Redesigning a nanobody against a DUF4298 protein

The target is a DUF4298 domain-containing protein from an uncultured Oscillibacter species.

Target sequence: MNQIERITRMENLLNEAKAAAAALDQALDRYAAAREGLAELEACCGGGEWMRDFEDDSAGELPRDLRRGVLSEDAVYDLLTDHDRLLKRMKKLGEGRIRPCLKKGKTPSLGIFFRQDCVDWT

Starting nanobody, numbered sequentially along the chain: DVQLQESGGGLVQAGGSLRLSCAASGSIDDIKILGWWRQAPGKEREFVARILLGVGILLADSVKGRFTISIDSAENTLALQMNRLKPEDTAVYYCFAVRRRIYWGQGTQVTVSS

Computed backbone of the complex, before any changes:
Amino acid sequence: MNQIERITRMENLLNEAKAAAAALDQALDRYAAAREGLAELEACCGGGEWMRDFEDDSAGELPRDLRRGVLSEDAVYDLLTDHDRLLKRMKKLGEGRIRPCLKKGKTPSLGIFFRQDCVDWT
Amino acid sequence: DVQLQESGGGLVQAGGSLRLSCAASGSIDDIKILGWWRQAPGKEREFVARILLGVGILLADSVKGRFTISIDSAENTLALQMNRLKPEDTAVYYCFAVRRRIYWGQGTQVTVSS
Repeated sequence: MNQIERITRMENLLNEAKAAAAALDQALDRYAAAREGLAELEACCGGGEWMRDFEDDSAGELPRDLRRGVLSEDAVYDLLTDHDRLLKRMKKLGEGRIRPCLKKGKTPSLGIFFRQDCVDWT
Repeated sequence: DVQLQESGGGLVQAGGSLRLSCAASGSIDDIKILGWWRQAPGKEREFVARILLGVGILLADSVKGRFTISIDSAENTLALQMNRLKPEDTAVYYCFAVRRRIYWGQGTQVTVSS
């Protein structure tokens, strides 16, 4: 691989990683904002009001065009179990991968690359 | 196609405890929600507690700290442990399960005397 090809490959890797990092950051903001909604869905599903609404739906007493996916125990259950799976996945992604040797509140410096416990991260 | 049978009701003095059981049989493999409602004479039914399997437990505010809900999956039984019972807890207690429809038990009477 010649010099231009190596630089071009590394530039593409940089740009793809930056795009993926930005997309993940935005997704995390949205999901963090949605977490209170997940708690409300858990408290709702199978509760007293939910069961009354479920019965009314079964009796044909709700408008036919009302979106009512929330009255499916499967829909809410699957979302809540997916939430637990995503939390485990995020925890695993945060462990043992490429991690700079940064401590909370420290700016990276040239010295970080020569410390054994920071440069042995492959 | 789910059958639910409650047991463990009875008469108890205020401050006492009871443990209700609900045996589930039939097509129970896909049930994800199990719980208890109660109905006192002349009153509307009242939600008590439910388990959303593998996710969590919900208790009505009136019973939090006093009642505990659990499942014995080996015996396919739902349990309601009721502690520090009050006369206001007097009701017929109904086990329920949700799978595309709501299945109900026949009810068991709990009477708490002052």

All structures and binding outcomes here are computed predictions, untested by experiment.

What happens with I33Q and F96L? The nanobody's Ile33, in CDR1, rests on the target's Gly46, Trp50 and Glu73, and its Phe96, in CDR3, on Met51. The variant is expected to be a much weaker binder than the start. It cannot be placed reliably, perhaps because both swaps reduce nonpolar contact.

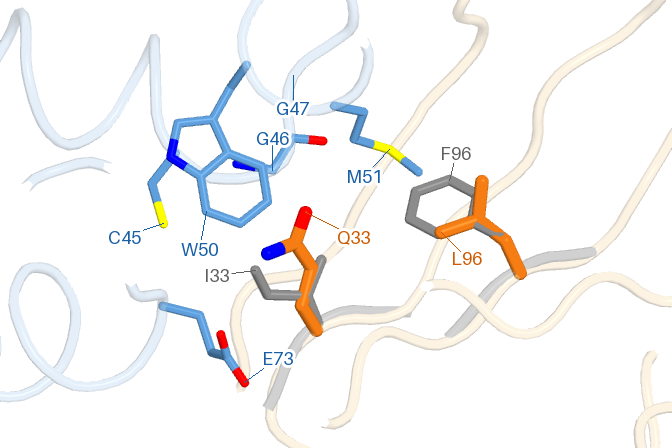
I33Q and F96L, overlaid on the earlier pose near target Gly46, Trp50, Met51 and Glu73, with old side chains gray, new ones orange and target residues blue. Throughout, dashed lines are the polar contacts of just the one model drawn; only those that persist from model to model count as bonds in the text.

How do G56T and L58Q fare in CDR2, where Gly56 grazes the target's Glu42 and Leu58 its Ala43 and Gly47? Expect a weaker binder. Thr56 hydrogen-bonds to Glu42 and Gln58 to Ala43's backbone, but the nanobody's Leu53 loses its backbone bond to target Tyr77, which may offset those gains.

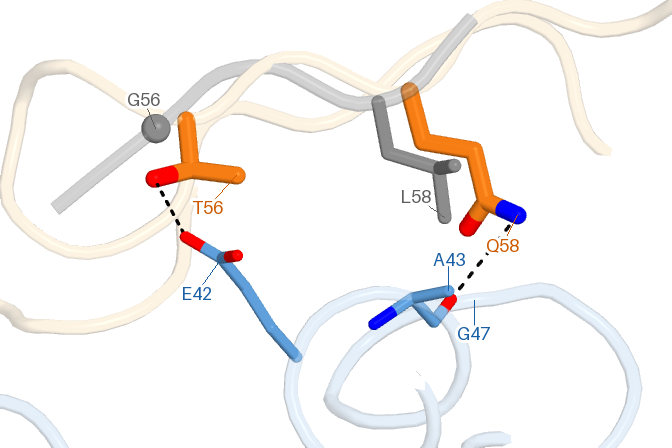
G56T and L58Q with target Glu42, Ala43 and Gly47.

What about R99S and I102V in CDR3? Arg99 forms salt bridges with the target's Glu73 and Asp74, while Ile102 covers its Met51, Phe54 and Glu55. This design is expected to be a weaker binder. Its position is uncertain, and either the lost charge or the smaller side chain could be responsible.

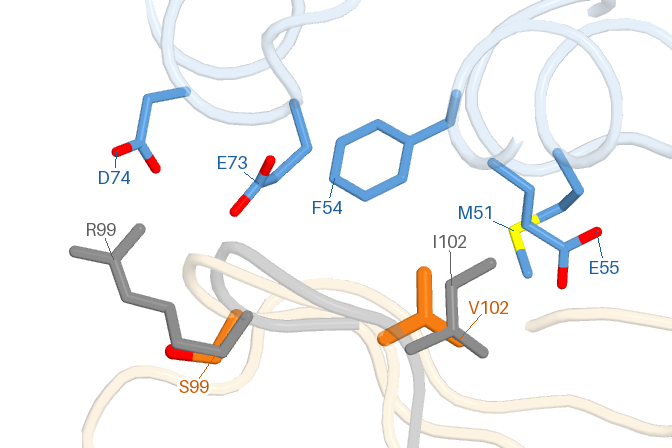
R99S and I102V with target Met51, Phe54, Glu55, Glu73 and Asp74.

Next, what do L52Y and V55T do in CDR2? Leu52 leans on the target's Tyr77, and Val55 on its Glu42, Tyr77 and Leu80. Predicted binding is about the same, so the start remains the running best. Tyr52 reaches target Cys45, Val76 and Tyr77 and adds hydrogen bonds, but Thr55 makes little contact and the nanobody's Arg99 loses its salt bridges. The effects may cancel.

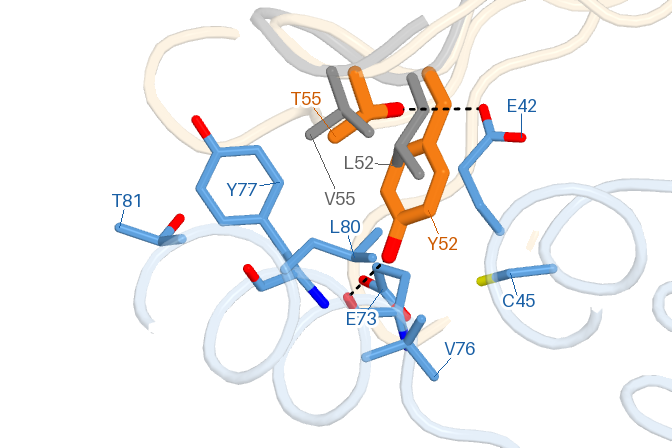
L52Y and V55T with target Cys45, Val76, Tyr77 and Leu80.

Suppose Val55, with those same contacts, takes V55L, alongside G54H at a CDR2 glycine with no steady partner? The result is expected to be a stronger binder and becomes the running best. Leu55 sits on the target's Tyr77 and Leu80, while His54 only brushes Tyr77. A larger nonpolar side chain may suit that patch, though this round cannot separate the swaps.

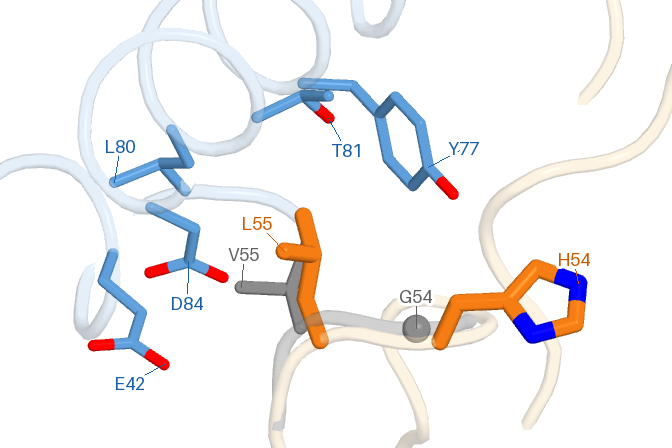
G54H and V55L with target Tyr77 and Leu80.

Where do L52G and F96H lead? Leu52 now lightly touches the target's Glu42, Cys45, Tyr77 and Leu80, and Phe96 still meets its Met51. A much weaker binder is expected. No dependable pose emerges; glycine may loosen CDR2, and polar histidine may suit methionine poorly.

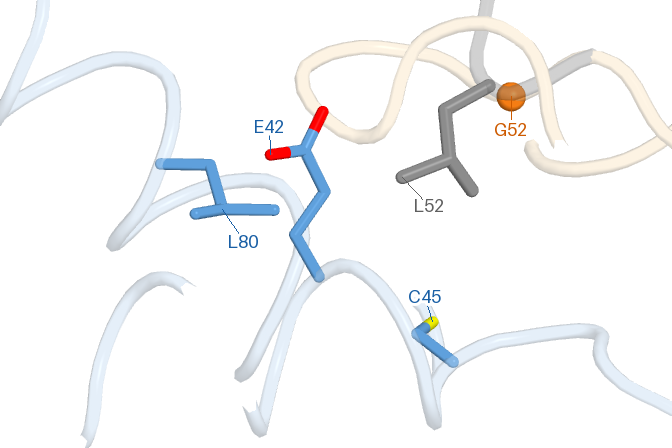
L52G, overlaid on the earlier pose near target Glu42, Cys45 and Leu80.

Now consider L55I and G56S. With Leu55 on the target's Tyr77 and Leu80, and Gly56 skimming its Glu42, what changes? This pair is expected to make a stronger binder, and both swaps join the running best. Ile55 keeps the packing and Ser56 hydrogen-bonds to Glu42. The nanobody's Lys32 and Arg50 gain salt bridges to target Asp78 and Glu42, respectively. Since Thr56 also bonded to Glu42, the wider network may matter more than that one bond.

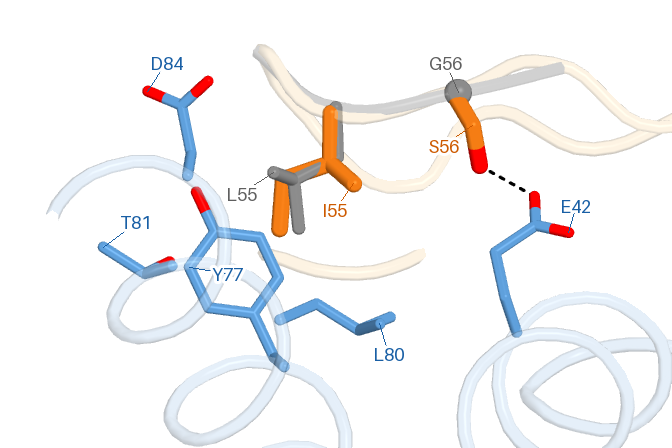
L55I and G56S with target Glu42, Tyr77 and Leu80.

What follows from R50Y and S56D in CDR2? Arg50 bonds to the backbone of the target's Glu42 and Cys45, pairs with Glu42's charge and rests on Gly46; Ser56 also holds Glu42. The variant is expected to be a far weaker binder. Its placement is unresolved, but removing a positive charge and adding a negative one beside glutamate plausibly causes repulsion.

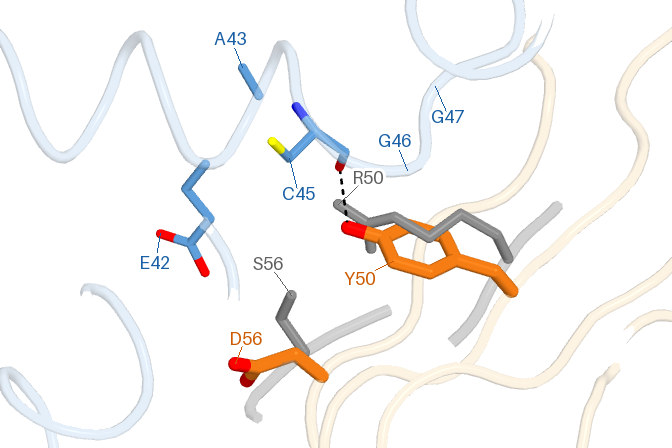
R50Y and S56D with target Glu42, Cys45 and Gly46.

And R50I, at that same arginine, with R100N in CDR3, where Arg100's backbone bonds to the target's Glu73? Here too, a much weaker binder is expected. Ile50 retains only the contact with target Gly46, and Asn100 loses the Glu73 bond. Isoleucine has neither arginine's charge nor its side-chain hydrogen bonds, a likely part of the cost.

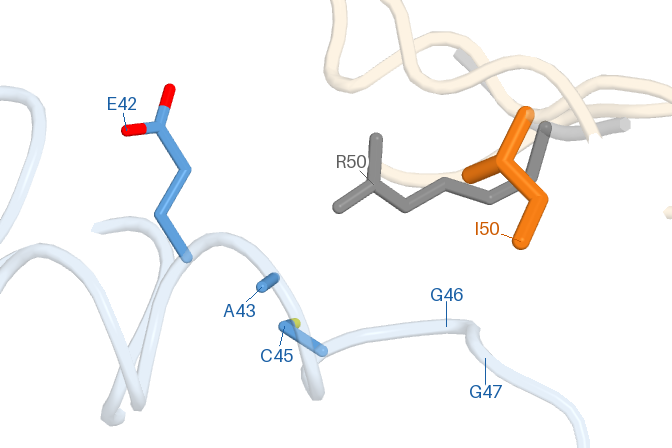
R50I with target Glu42, Cys45 and Gly46.

How does the nanobody take L52D and F96Y, given that Leu52 now lies against the target's Cys45 and Phe96 against its Met51? It is expected to be a far weaker binder. No convincing complex forms in the prediction. Aspartate may fit badly near target Glu42, and the tyrosine's own effect is unknown.

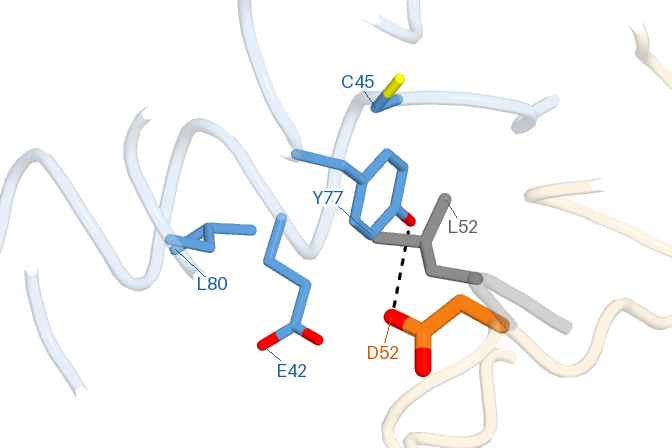
L52D with target Glu42, Cys45, Tyr77 and Leu80.

What does K32E do alone? Lys32, in CDR1, lies along the target's Glu73 and Tyr77 and forms salt bridges with its Asp74 and Asp78. The swap is expected to give a much weaker binder. Glu32 keeps the packing but brings negative charge close to Glu73 and Asp74, so attraction probably turns into repulsion.

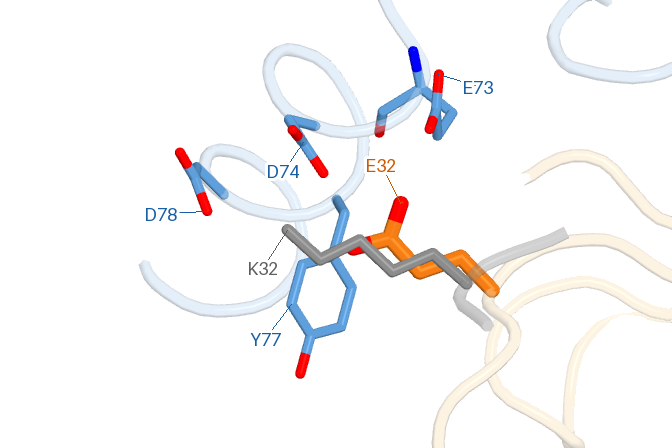
K32E with target Glu73, Asp74, Tyr77 and Asp78.

Take I55L and R100S, with Ile55 on the target's Tyr77 and Leu80 and Arg100 bonded to its Glu73. Which way does binding move? The expectation is a weaker binder. Leu55 keeps both partners, whereas Ser100 loses its bond. That points tentatively to position 100, although leucine could contribute.

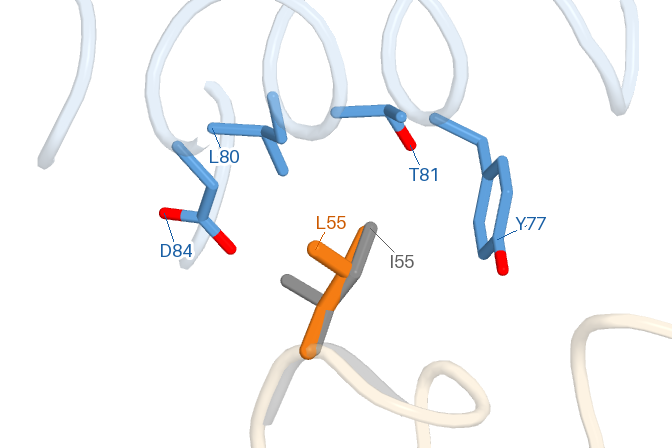
I55L with target Tyr77 and Leu80.

What about R99T, now that Arg99 only grazes the target's Glu73? This variant is expected to be a weaker binder. Thr99 also makes little contact, but the nanobody's Lys32 loses target Asp78, and its Ile33 and Val98 lose Glu73. Arginine may help indirectly, through loop shape or its charge near an acidic surface.

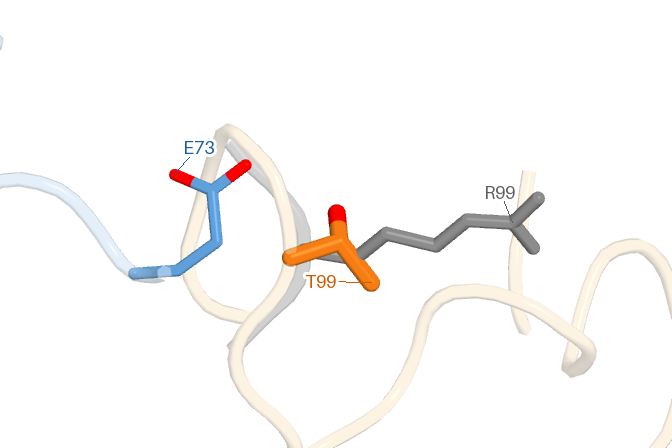
R99T with target Glu73.

How do I55E and I102T compare, replacing the isoleucines on the target's Tyr77 and Leu80 and on its Met51, Phe54 and Glu55? Together they are expected to make a much weaker binder. Glu55 of the nanobody finds no steady partner, and Thr102 scarcely reaches the old ones. Both patches probably prefer nonpolar cover.

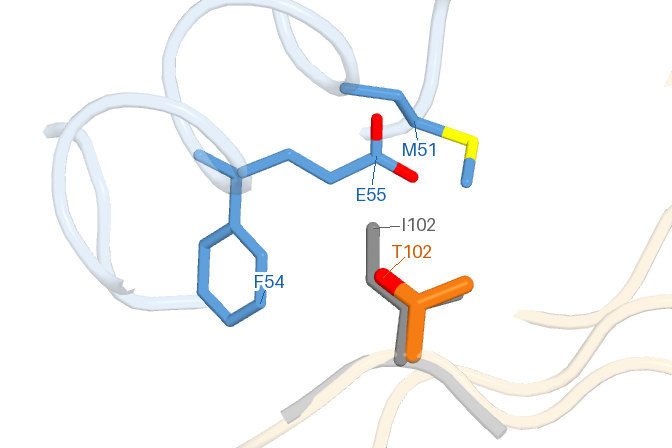
I102T with target Met51, Phe54 and Glu55.

What comes of L58P and R101K? Leu58 skims the target's Ala43 and Gly47, and Arg101, in CDR3, its Phe54. A far weaker binder is expected. Pro58 loses contact while Lys101 still brushes Phe54. Such small changes do not explain the drop, though proline might distort the backbone.

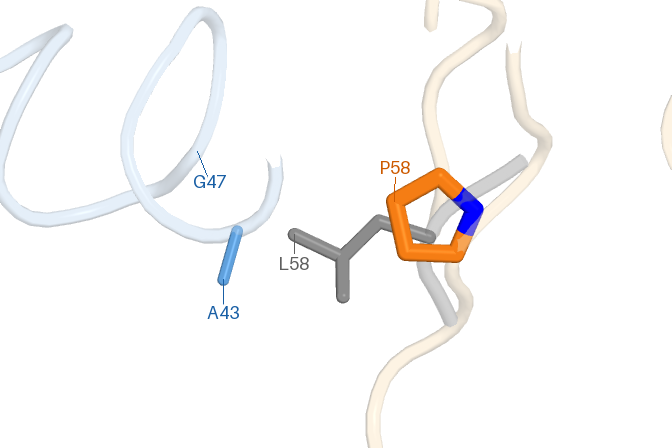
L58P with target Ala43 and Gly47.

And I102D alone, at the isoleucine spanning the target's Met51, Phe54 and Glu55? Expect this design to be a weaker binder. Asp102 gives up Met51 and Phe54 and sits near the like-charged Glu55, while the nanobody's Trp104 also leaves Met51. Lost packing and repulsion probably combine.

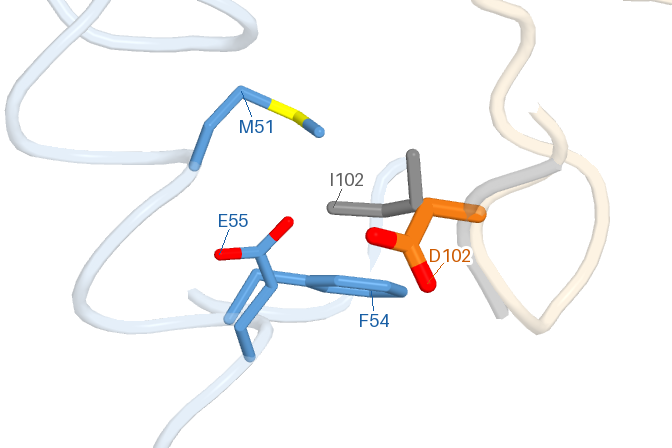
I102D with target Met51, Phe54 and Glu55.

What happens with R50W and L58F, where Arg50 holds the target's Glu42, Cys45 and Gly46, and Leu58 grazes its Ala43 and Gly47? The pair is expected to yield a much weaker binder. Trp50 of the nanobody still bonds to target Cys45, and Phe58 packs against Glu42 and Ala43. The Glu42 salt bridge is gone, however, and aromatic bulk apparently cannot compensate.

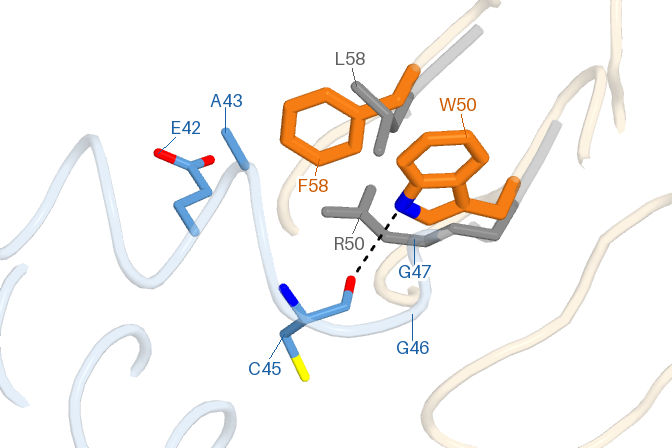
R50W and L58F with target Glu42, Ala43, Cys45, Gly46 and Gly47.

How does L52A play out at the leucine resting on the target's Cys45? It is expected to produce a weaker binder. Ala52 touches target Tyr77 instead, and the salt bridges to Asp78 and Glu42 and the backbone bond to Tyr77 disappear. Bulk here may keep neighboring residues aligned.

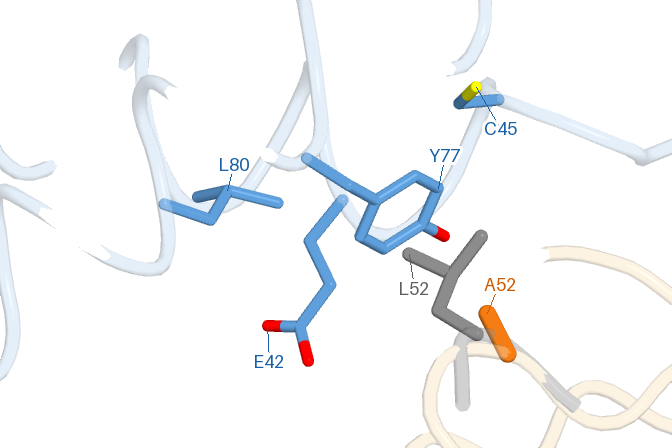
L52A with target Glu42, Cys45 and Tyr77.

What does L53T do in CDR2, where Leu53 bonds through its backbone to the target's Tyr77? The design is expected to be a stronger binder and becomes the running best. Thr53 keeps the bond, and the nanobody's Leu52 gains contact with Tyr77. The smaller side chain may let the loop settle better.

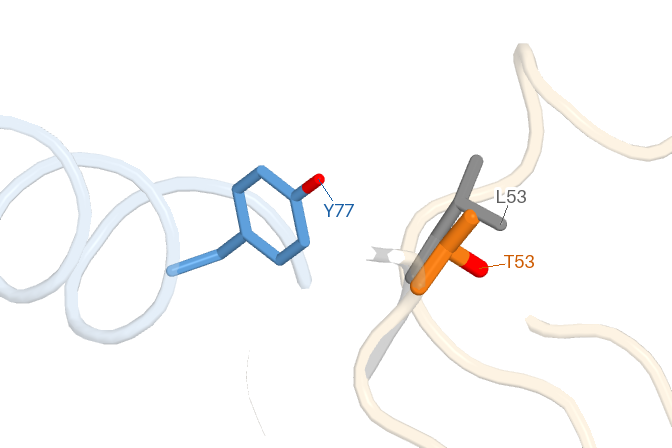
L53T with target Tyr77.

The best design overall carries L53T, G54H, V55I and G56S, all in CDR2. It has a confidently modeled interface and is expected to be a much stronger binder than the start.

Final sequence: DVQLQESGGGLVQAGGSLRLSCAASGSIDDIKILGWWRQAPGKEREFVARILTHISILLADSVKGRFTISIDSAENTLALQMNRLKPEDTAVYYCFAVRRRIYWGQGTQVTVSS

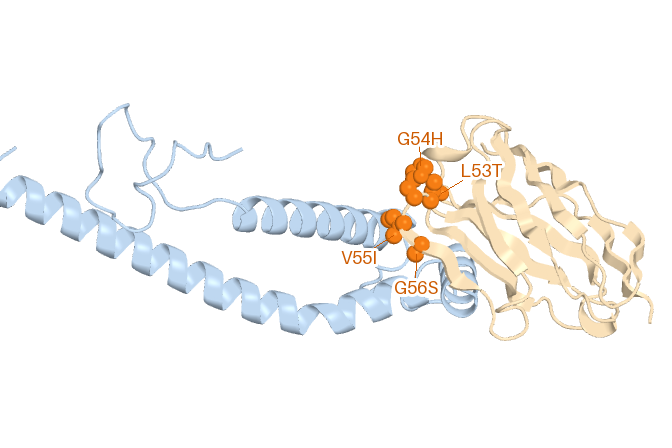
The final complex, with the target pale blue, the nanobody pale orange and side chains differing from the start as orange spheres.

The predictions favor positive charge facing this target's acidic residues: nanobody Lys32 toward Asp74 and Asp78, Arg50 toward Glu42, and Arg99 and Arg100 near Glu73. They also favor nonpolar cover, with nanobody Ile55 on the target's Tyr77 and Leu80, Ile33 on its Trp50, and Phe96 and Ile102 on its Met51. In CDR2, the preferred combination has a bulky residue at 52, threonine at 53, histidine at 54 and serine at 56 bonding to target Glu42.

Acidic swaps near the target's carboxylates, shrinking nanobody Leu52 and replacing Arg50 all go with weaker predicted binding. The evidence is clearest for nanobody positions 32, 52, 53, 99 and 102, where swaps were tried alone; the other preferences rest on paired changes.